Side-chain swaps in a minibinder against a Dietzia YbjN domain-containing protein

The target was a YbjN domain-containing protein from Dietzia: MHNSAAQGDFDPYAAYRPTDPEDFAAAVDDALQLYYGHRIEPNEDGGYPIQIGTGGMVVTPRPEGVLSIVSFVVSGMENPPAAAPVVNQLNDRTTFARFQILDDLVVASCDAPALPFVPQHLYTLINTVGHALDIAGPELTAVAGGRTILDILQTSD

The starting design was a 94-residue minibinder: SLRVRVEVRGGVVEFDVEFPADSRKERIEGAREVLRRVVENLDEIYRNARTGEDRIIDVRTGKLKDRFSREVEPENVREGLALALSSLLIALLV

Predicted complex (target, then binder):
Amino acid sequence: MHNSAAQGDFDPYAAYRPTDPEDFAAAVDDALQLYYGHRIEPNEDGGYPIQIGTGGMVVTPRPEGVLSIVSFVVSGMENPPAAAPVVNQLNDRTTFARFQILDDLVVASCDAPALPFVPQHLYTLINTVGHALDIAGPELTAVAGGRTILDILQTSD
Amino acid sequence: SLRVRVEVRGGVVEFDVEFPADSRKERIEGAREVLRRVVENLDEIYRNARTGEDRIIDVRTGKLKDRFSREVEPENVREGLALALSSLLIALLV
């Protein structure tokens, strides 16, 4: 079992050395709980859904000691080829996040080594990727059409 | 082939989406179909959420329905659904 920081000795700048994949996942769980002030339930695949930006992201501690972040940015683009120059510029301008056109979708992803695990690195990744999503959504929809998932779910009332 | 079940309970809609998922192209088409089915039923989903339930209803993933450990107001259902749907679609695309 990973040593939890729940006793008030938590230092997000410290390096934690989990001994196996379960310890790593537990460390990420504890770091997210401390940062958000409540426990986030992981999905079946061990991913943590985080609301940020226009739709959210899923943060997954993988067994090899990698943090994987994936997000849908835009869906339903009417003119996907028009997105290519914007995706190239986004990839040039943003840190950590990389954007990819998949048919009429744009996804963002980031894979980062996290052994040893430094909780502050996790928080920085979440916030930096989240900021990139906020930039990307409007720029992509303006050029290629489509909508962010949050906008797709807009009420008709 | 892959079968995706979109379940929303306590005032929400349940339906099945079945699609081939052996290739990346097929999984993208499946993700598009799931989105289309949610959009087609969106008014009913929100109507059901308004009529009596104070909890986020699980959209297939099982573990997202209480992600914030608090009551969900009707105006917060959109954000909860967006997060659950994003998680489902990401799982389809690996």
């Amino acid at each position: 079992m990973h040593n939890s920081a729940a006793q008030g000795d938590f230092d997000p700048y410290a390096a934690y050395r989990p001994t196996d994949p379960e310890d790593f996942a537990a460390a990420v769980d504890d770091a997210l709980q401390l940062y958000y002030g409540h426990r986030i339930e992981p999905n079946e695949d061990g991913g943590y859904p985080i609301q940020i930006g226009t739709g959210g992201m899923v943060v997954t501690p993988r067994p090899e000691g990698v943090l994987s972040i994936v997000s849908f940015v835009v869906s339903g683009m009417e003119n996907p080829p028009a997105a290519a120059p914007v995706v190239n510029q986004l990839n040039d301008r943003t840190t950590f996040a990389r954007f990819q056109i998949l048919d009429d979708l744009v996804v963002a992803s980031c894979d980062a080594p996290a052994l040893p695990f430094v909780p502050q690195h996790l928080y920085t990744l979440i916030n930096t990727v989240g900021h990139a999503l906020d930039i990307a959504g409007p720029e992509l929809t303006a050029v290629a059409g489509g909508r962010t998932i949050l906008d797709i779910l807009q009420t008709s009332d | 082939s892959l079968r995706v079940r979109v379940e929303v309970r306590g005032g929400v809609v349940e339906f099945d989406v079945e699609f081939p998922a052996d290739s990346r192209k097929e999984r993208i088409e499946g993700a598009r179909e799931v989105l289309r089915r949610v959009v087609e039923n969106l008014d009913e989903i929100y109507r059901n959420a308004r009529t009596g339930e104070d909890r986020i209803i699980d959209v297939r993933t099982g573990k997202l329905k209480d992600r914030f450990s608090r009551e969900v107001e009707p105006e917060n259902v959109r954000e909860g659904l967006a997060l659950a749907l994003s998680s489902l679609l990401i799982a389809l695309l690996v």

The site comprised a largely hydrophobic face of the target's strands (Pro49, Val58, Val70, Phe72, Leu102, Leu105), a helical patch (Ile149, Leu150, Ile152, Leu153) and loops bearing acidic residues (Glu41, Glu44, Asp103, Asp104). The starting binder engaged the strands and the helical patch through its two helices, and its Arg32 formed a salt bridge with target Asp104. All structures, and all verdicts on whether a swap strengthened, weakened or maintained binding, came from computation rather than measurement. Each round modified the best design so far, called the incumbent.

The first round introduced Asp54Tyr/Glu79Lys/Ser87Val and gave a better predicted binder, which became the incumbent. In the binder's second helix, Ser87 had only grazed target Asn43 and Val58, whereas valine packed against Pro49 and Val58, a plausible match of nonpolar surfaces. Lys79 rested against target Gln51, which the glutamate had scarcely reached, and binder Leu42 gained contact with target Thr155. Position 54, in a strand, made no stable target contact in either form. The benefit could not be assigned to one swap.

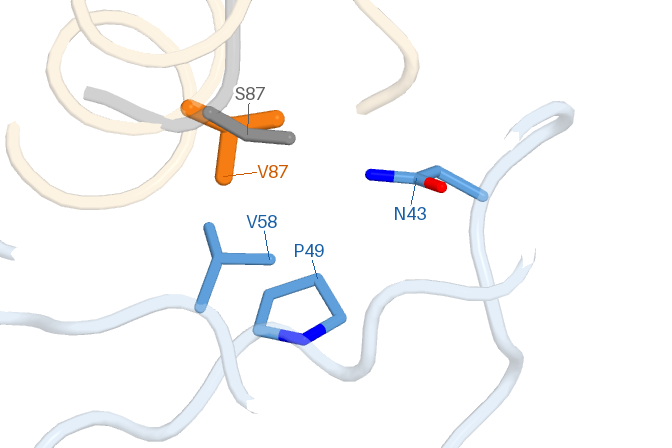
Ser87Val, with the old side chain in gray, the new one in orange, and target Asn43, Pro49 and Val58 in blue. Only one of the repeated predictions is pictured each time, with dashes for its possible hydrogen bonds; only those that persist from model to model count as bonds in the text.

Ile28Arg/Lys65Leu/Asn76Gly ranked lower and was discarded. Ile28, in the binder's first helix, had lain against target Asp103 and Leu105. Arginine formed a salt bridge with Asp103 and reached Leu102 but left Leu105, while binder Ser86 gained a hydrogen bond to the backbone of target Gly55. Positions 65 and 76 had no lasting contact before or after. The new polar interactions evidently did not offset the costs of the combination.

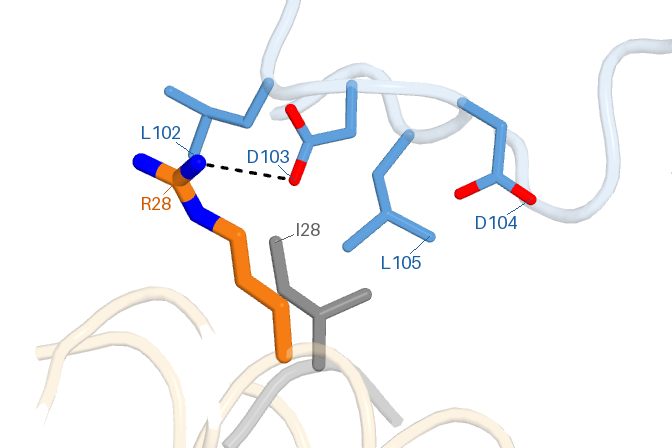
Ile28Arg beside target Leu102, Asp103, Asp104 and Leu105.

Tyr46Leu/Val87Trp was predicted to be severely damaging. No reliable complex was obtained, so only the old contacts offered clues. Tyr46, in the first helix, had hydrogen-bonded to the backbone of target Leu153 and leaned on Thr155, and Val87 had sat against target Pro49 and Val58. A leucine side chain cannot form that bond, and tryptophan may have been too large for the space valine occupied.

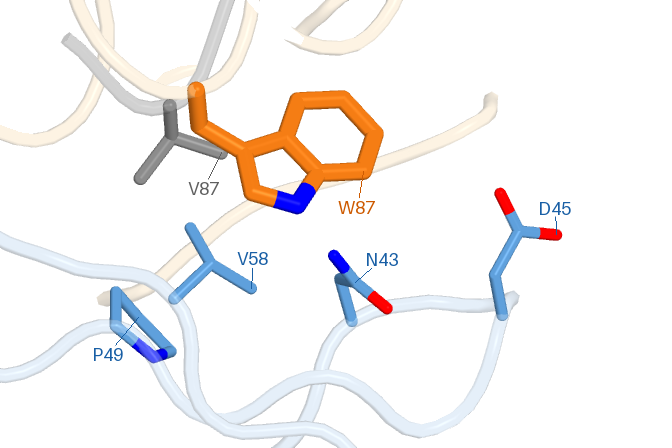
Val87Trp with target Asn43, Asp45, Pro49 and Val58.

Leu81Met/Leu93Val, both in the second helix, was computed to be favorable and was carried forward. Leu93 had contacted target Leu105, and the shorter, branched valine met both Phe72 and Leu105. Met81 made lighter contact with target Leu153 than leucine had. The binder's fourth strand also engaged: Phe68 packed against target Pro49 and Arg67 paired with target Glu44, although Asp66 came near the like-charged target Asp45. The swaps may therefore have helped by letting the binder settle differently.

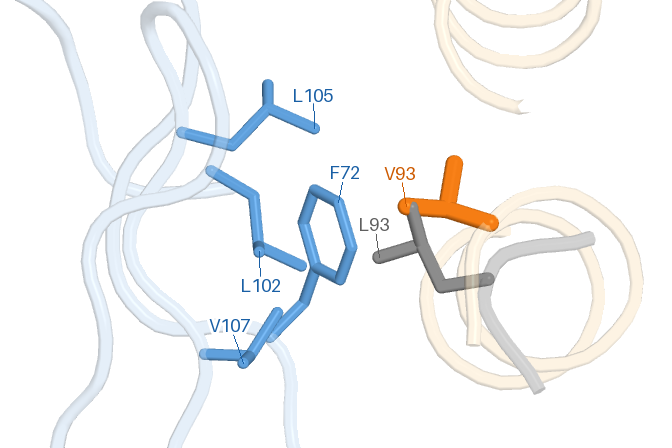
Leu93Val among target Phe72, Leu102, Leu105 and Val107.

Asp16Glu/Ile28Arg produced a poorer predicted binder than this new incumbent. Position 16, in the second strand, had no consistent partner on the target. Where Ile28 had packed against target Leu105, arginine added Leu102 and Asp103, with a salt bridge to the latter. However, the fourth-strand contacts gained in the preceding round disappeared, suggesting that accommodating the long arginine disturbed the fit elsewhere.

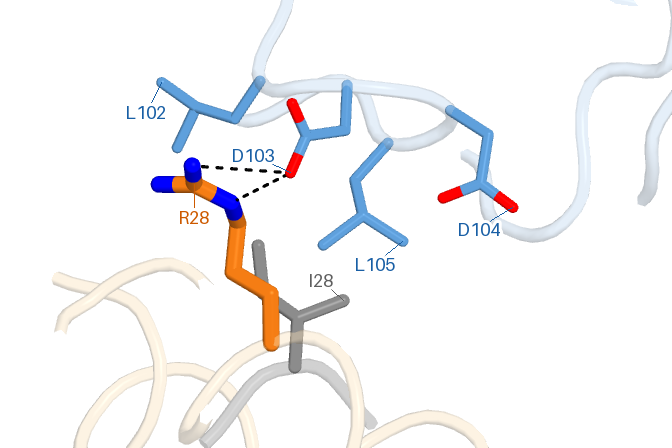
Ile28Arg and the target segment Leu102 to Leu105.

The next round tested Tyr46Thr/Leu85Trp/Ser86His, which ranked far lower. The variant could not be placed on the target with confidence. In the incumbent's second helix, Leu85 had nestled against target Ile149 and Leu153, and Ser86 had skimmed target Gly55, Gly56 and Ile149. Bulky rings at these positions may have prevented close approach, although removal of the Tyr46 hydrogen bond could also have contributed.

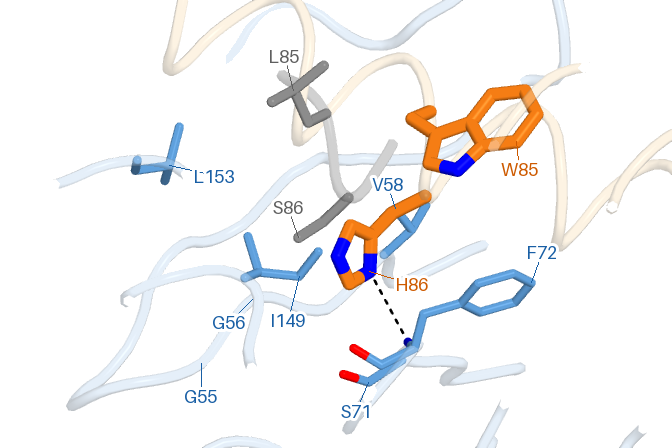
Ser86His and Leu85Trp with target Gly55, Gly56, Val58, Ser71, Phe72, Ile149 and Leu153.

Ser23Thr/Ile28Arg was computed to be unfavorable. Loop position 23 made no persistent target contact with either side chain. Arg28 again extended the contact from target Leu105 to Leu102 and Asp103 and formed its salt bridge. Binder Arg32 and Leu35 gained packing against target Asp104 and Ile152, respectively, but Arg67 lost its pairing with target Glu44. A busier local interface thus did not mean stronger predicted binding.

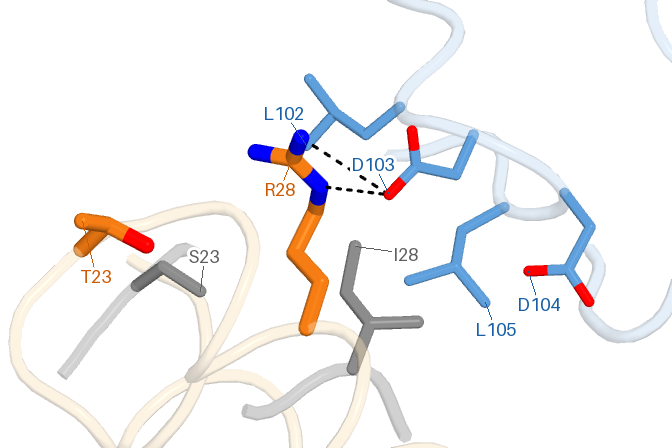
Ile28Arg and Ser23Thr, shown with target Leu102, Asp103, Asp104 and Leu105.

With Arg32Leu/Arg78Phe, the design became a much poorer predicted binder and had no dependable bound arrangement. Arg32, in the first helix, had formed salt bridges with target Asp103 and Asp104. Arg78, in the second, had lain along target Leu150 and Leu153, hydrogen-bonded to the Leu150 backbone and paired with Asp151. Hydrophobic replacements could supply none of these polar interactions, a likely cause of the decline, though the two swaps were not separated.

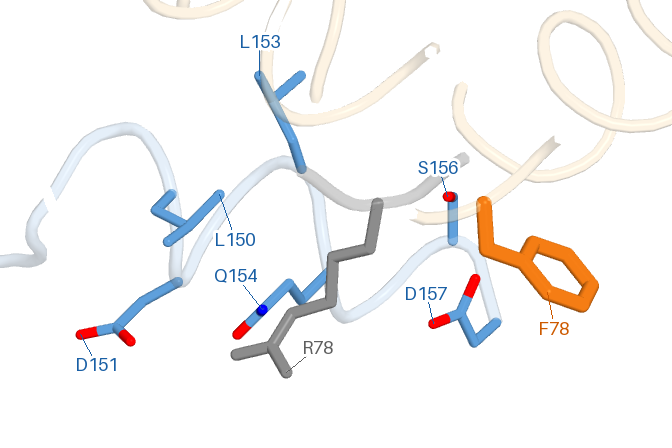
Arg78Phe near target Leu150, Asp151, Leu153, Gln154, Ser156 and Asp157.

Arg32Glu/Val94His was predicted to be highly damaging, and the position of the binder became uncertain. Glutamate put a negative charge where Arg32 had paired with target Asp103 and Asp104, probably turning attraction into repulsion. At the binder's C terminus, the more polar histidine replaced a valine that had packed against target Val70, which may have added to the loss.

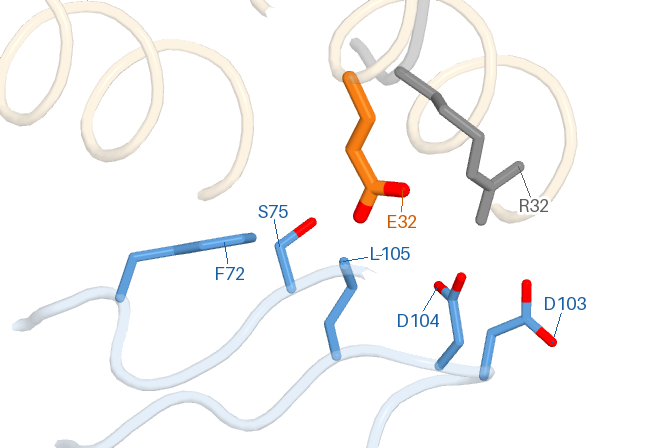
Arg32Glu, with the variant laid onto the earlier design's pose, and target Phe72, Ser75, Asp103, Asp104 and Leu105.

Tyr46His/Arg70Tyr was predicted to be tolerated, ranking about level with the incumbent, which was retained. His46 preserved the packing against target Thr155 but lacked the hydrogen bond to the Leu153 backbone. In a binder loop, Arg70 had brushed target Gln51, and tyrosine found no stable contact. The Tyr46 hydrogen bond therefore appeared dispensable, which cast more suspicion on the bulky swaps that had earlier accompanied Tyr46Leu and Tyr46Thr.

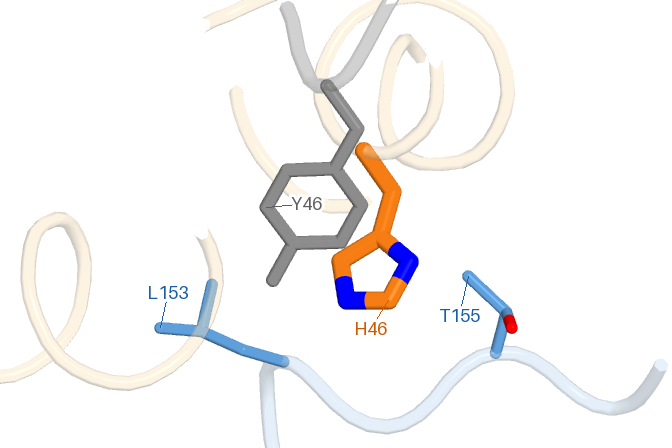
Tyr46His next to target Leu153 and Thr155.

Arg78Val/Gly80Thr ranked below the incumbent. Valine made only glancing contact with target Leu150, Leu153 and Gln154, giving up the arginine's packing, backbone hydrogen bond and salt bridge to Asp151. Position 80, in the same helix, remained at the fringe of target Gln51. The lost reach and charge offered the simplest explanation, although β-branched residues such as valine and threonine also tend to suit helices poorly.

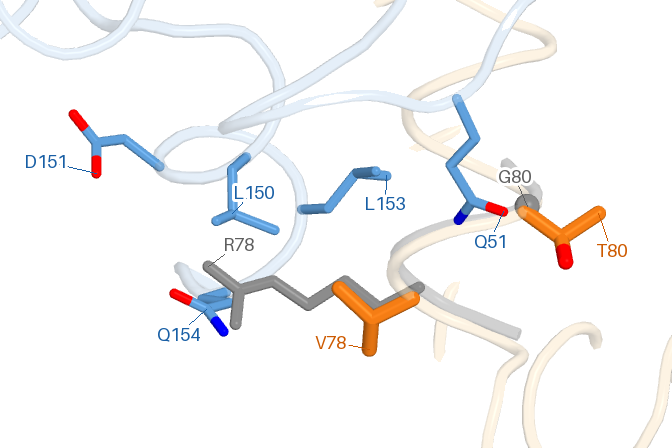
Arg78Val and Gly80Thr with target Gln51, Leu150, Asp151, Leu153 and Gln154.

Tyr46Phe/Asp66Tyr was predicted to be advantageous and became the incumbent. In the fourth strand, Asp66 had sat near target Asp45. Tyrosine removed that like-charge encounter, hydrogen-bonded to target Asn43 and packed against Asn43 and Pro49. Phe46 lost the backbone hydrogen bond and touched target Leu153 and Thr155 only lightly, so position 66 seemed the likelier source of the gain, though it was not tested alone. Elsewhere, binder Arg67 switched from target Glu44 to Glu41, Arg70 met target His38, and Leu35 met target Ile152. Target Leu150 lost its hydrogen bond from binder Arg78 and its contact with binder Ala82.

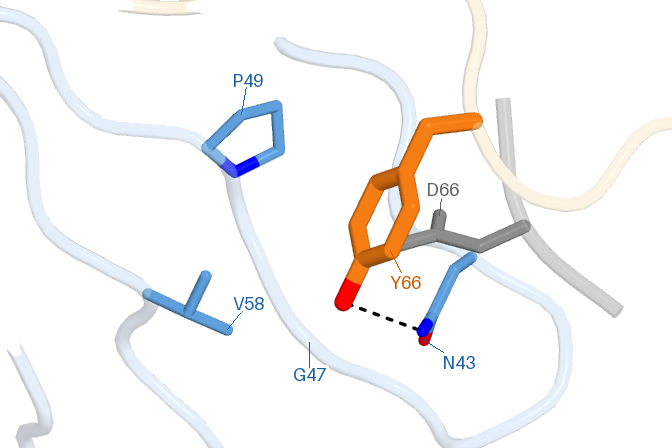
Asp66Tyr, with the old binder laid onto the new pose, and target Asn43, Gly47, Pro49 and Val58.

Lys65Ile/Tyr66Asp/Glu71Thr was computed to be strongly unfavorable. Restoring Asp66 exchanged the tyrosine's contacts with target Asn43 and Pro49 for renewed proximity to Asp45. Binder Arg67, Arg70 and Val72 also lost their hold on target Glu41, His38 and Gln51, respectively. Lys65 and Glu71 had made only marginal contacts; Ile65 grazed target Asp45, and Thr71 had no regular partner. The result supported a role for Tyr66 without isolating it.

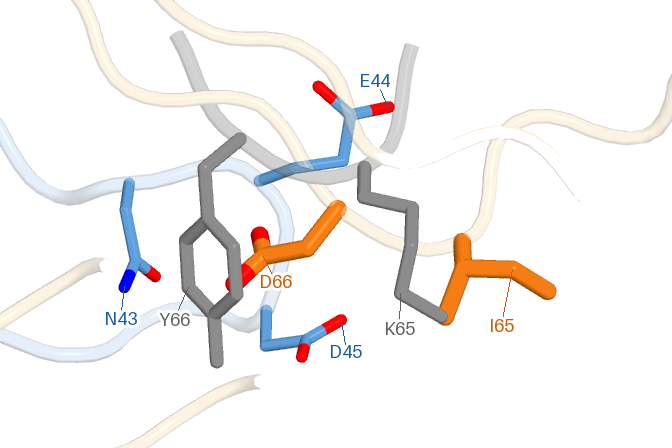
Tyr66Asp and Lys65Ile, with the old binder laid onto the new pose, and target Asn43, Glu44 and Asp45.

Asp43Asn/Arg67Met/Arg78Val yielded a far poorer predicted binder. Uncharged Met67 could not maintain the salt bridge with target Glu41, and the nearby Tyr66 hydrogen bond and the packing of binder Arg70 and Val72 were lost too. Val78 contacted target Leu153 and Gln154 instead of Leu150, while binder position 43, in the first helix, stayed peripheral. The drop exceeded that of the earlier Arg78Val combination, possibly because the fourth strand and adjoining loop also loosened.

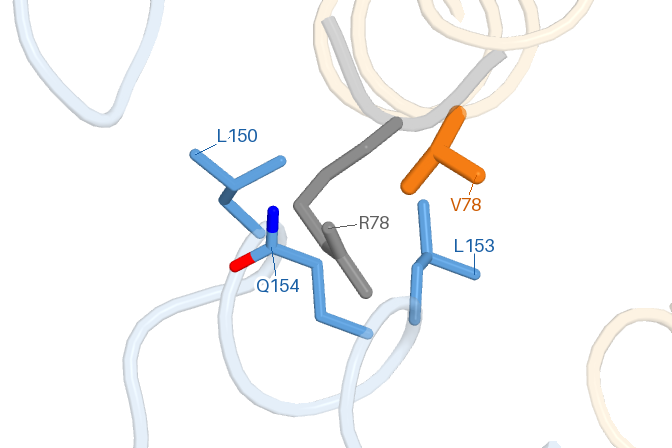
Arg78Val beside target Leu150, Leu153 and Gln154.

Glu71Leu/Leu85Phe ranked lower. Loop residue Glu71 had only skirted the target, whereas leucine packed against target Pro49. However, binder Tyr66 lost its own contact with that proline, and Arg70 left target His38. Phe85 kept target Ile149 but traded Leu153 for Ile152. Leu71 may have competed with Tyr66 for the same surface, or the larger ring at position 85 may have fitted less well.

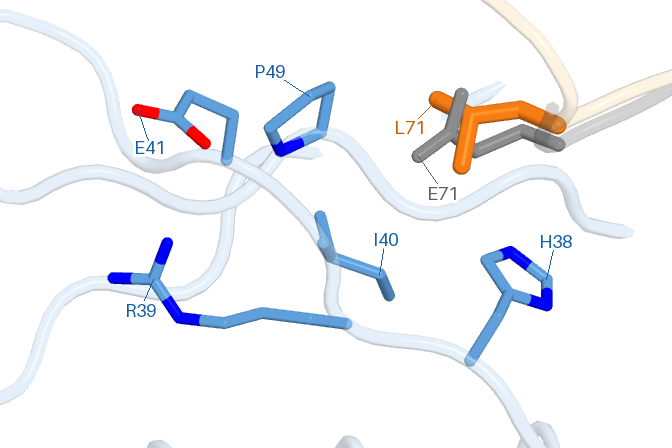
Glu71Leu with target His38, Arg39, Ile40, Glu41 and Pro49.

Val4Leu/Ile28Arg was predicted to be very damaging. Ile28 already contacted target Leu102, Asp103 and Leu105 in this incumbent, so arginine added only the salt bridge to Asp103, and binder Arg32 lost its bridge to the same residue. The Tyr66 hydrogen bond and Arg70 packing also vanished, although binder Leu42 and Ala82 gained contacts. Position 4, in the first strand, had no stable target contact in either form, and the contacts did not fully explain the size of the drop.

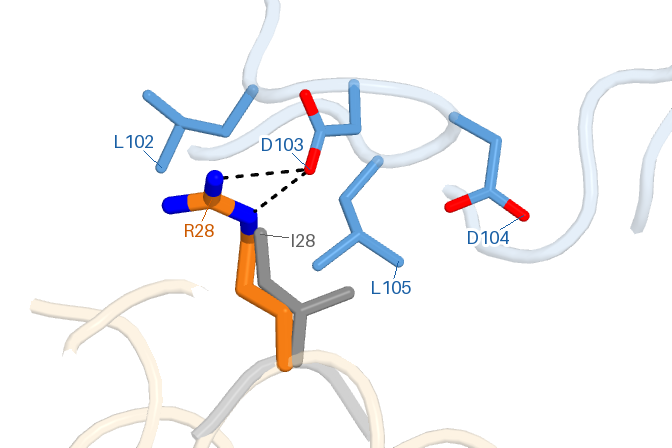
Ile28Arg against target Leu102, Asp103, Asp104 and Leu105.

Ile28Arg/Lys65Leu gave a poorer predicted binder. Arg28 retained the isoleucine's packing partners and again paired with target Asp103 in place of binder Arg32, while binder Arg70 and Val72 parted from target His38 and Gln51. Position 65 remained at the margin, near target Glu44. Competition between the arginines appeared only in these later variants, so a poor fit of the long, charged side chain beside the target's leucines was the more general inference.

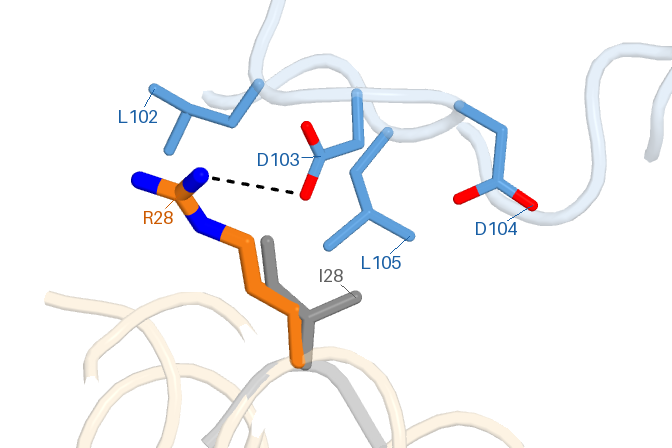
Ile28Arg alongside target residues Leu102 through Leu105.

The best design overall carried Tyr46Phe/Asp54Tyr/Asp66Tyr/Glu79Lys/Leu81Met/Ser87Val/Leu93Val. It ranked far higher than the starting design, and its interface was predicted with confidence.

Its sequence was: SLRVRVEVRGGVVEFDVEFPADSRKERIEGAREVLRRVVENLDEIFRNARTGEYRIIDVRTGKLKYRFSREVEPENVRKGMALALSVLLIALVV

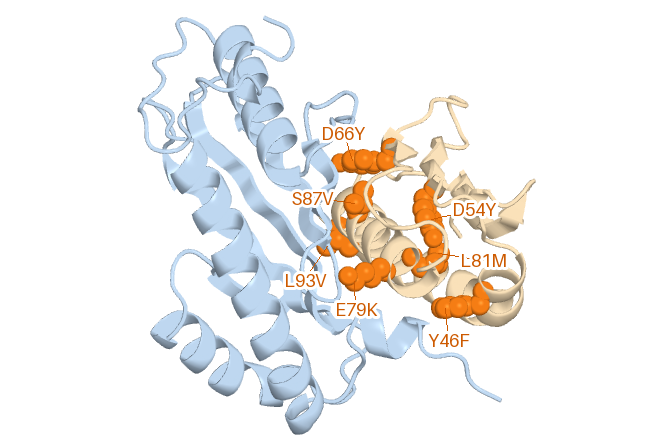
The final complex, with the target in pale blue, the binder in pale orange and the side chains that differ from the start as orange spheres.

Overall, the predictions favored a second helix presenting moderately sized hydrophobic side chains. Binder Leu83, Val87, Leu89, Ile90 and Val93, followed by Val94, covered the target's strands around Pro49, Val58, Val70, Phe72 and Leu105. Binder Leu35, Leu42, Met81 and Leu85 met the target's helical patch, and the small Ser86 hydrogen-bonded to the backbone of target Gly56. Around this core, the preferred binder residues were isoleucine at 28, arginine at 32 facing target Asp103 and Asp104, arginine at 67 facing target Glu41, and a long arginine at 78 along target Leu150. Tyrosine at 66 offered both a ring and a hydrogen bond to the target's Asn43 and Pro49 surface. Position 46 accepted tyrosine, histidine or phenylalanine and did not appear to need a hydrogen bond.

The predictions disfavored designs with large rings at binder positions 85 to 87, acidic residues at 32 or 66 opposite the target's acidic loops, or nonpolar replacements for Arg32, Arg67 or Arg78. Every variant with arginine at 28 ranked lower despite its new salt bridge. Because swaps were always made in combination, these preferences remained inferences, but together they pointed to compact nonpolar packing at the center of the site and positive charge at selected positions on its acidic rim.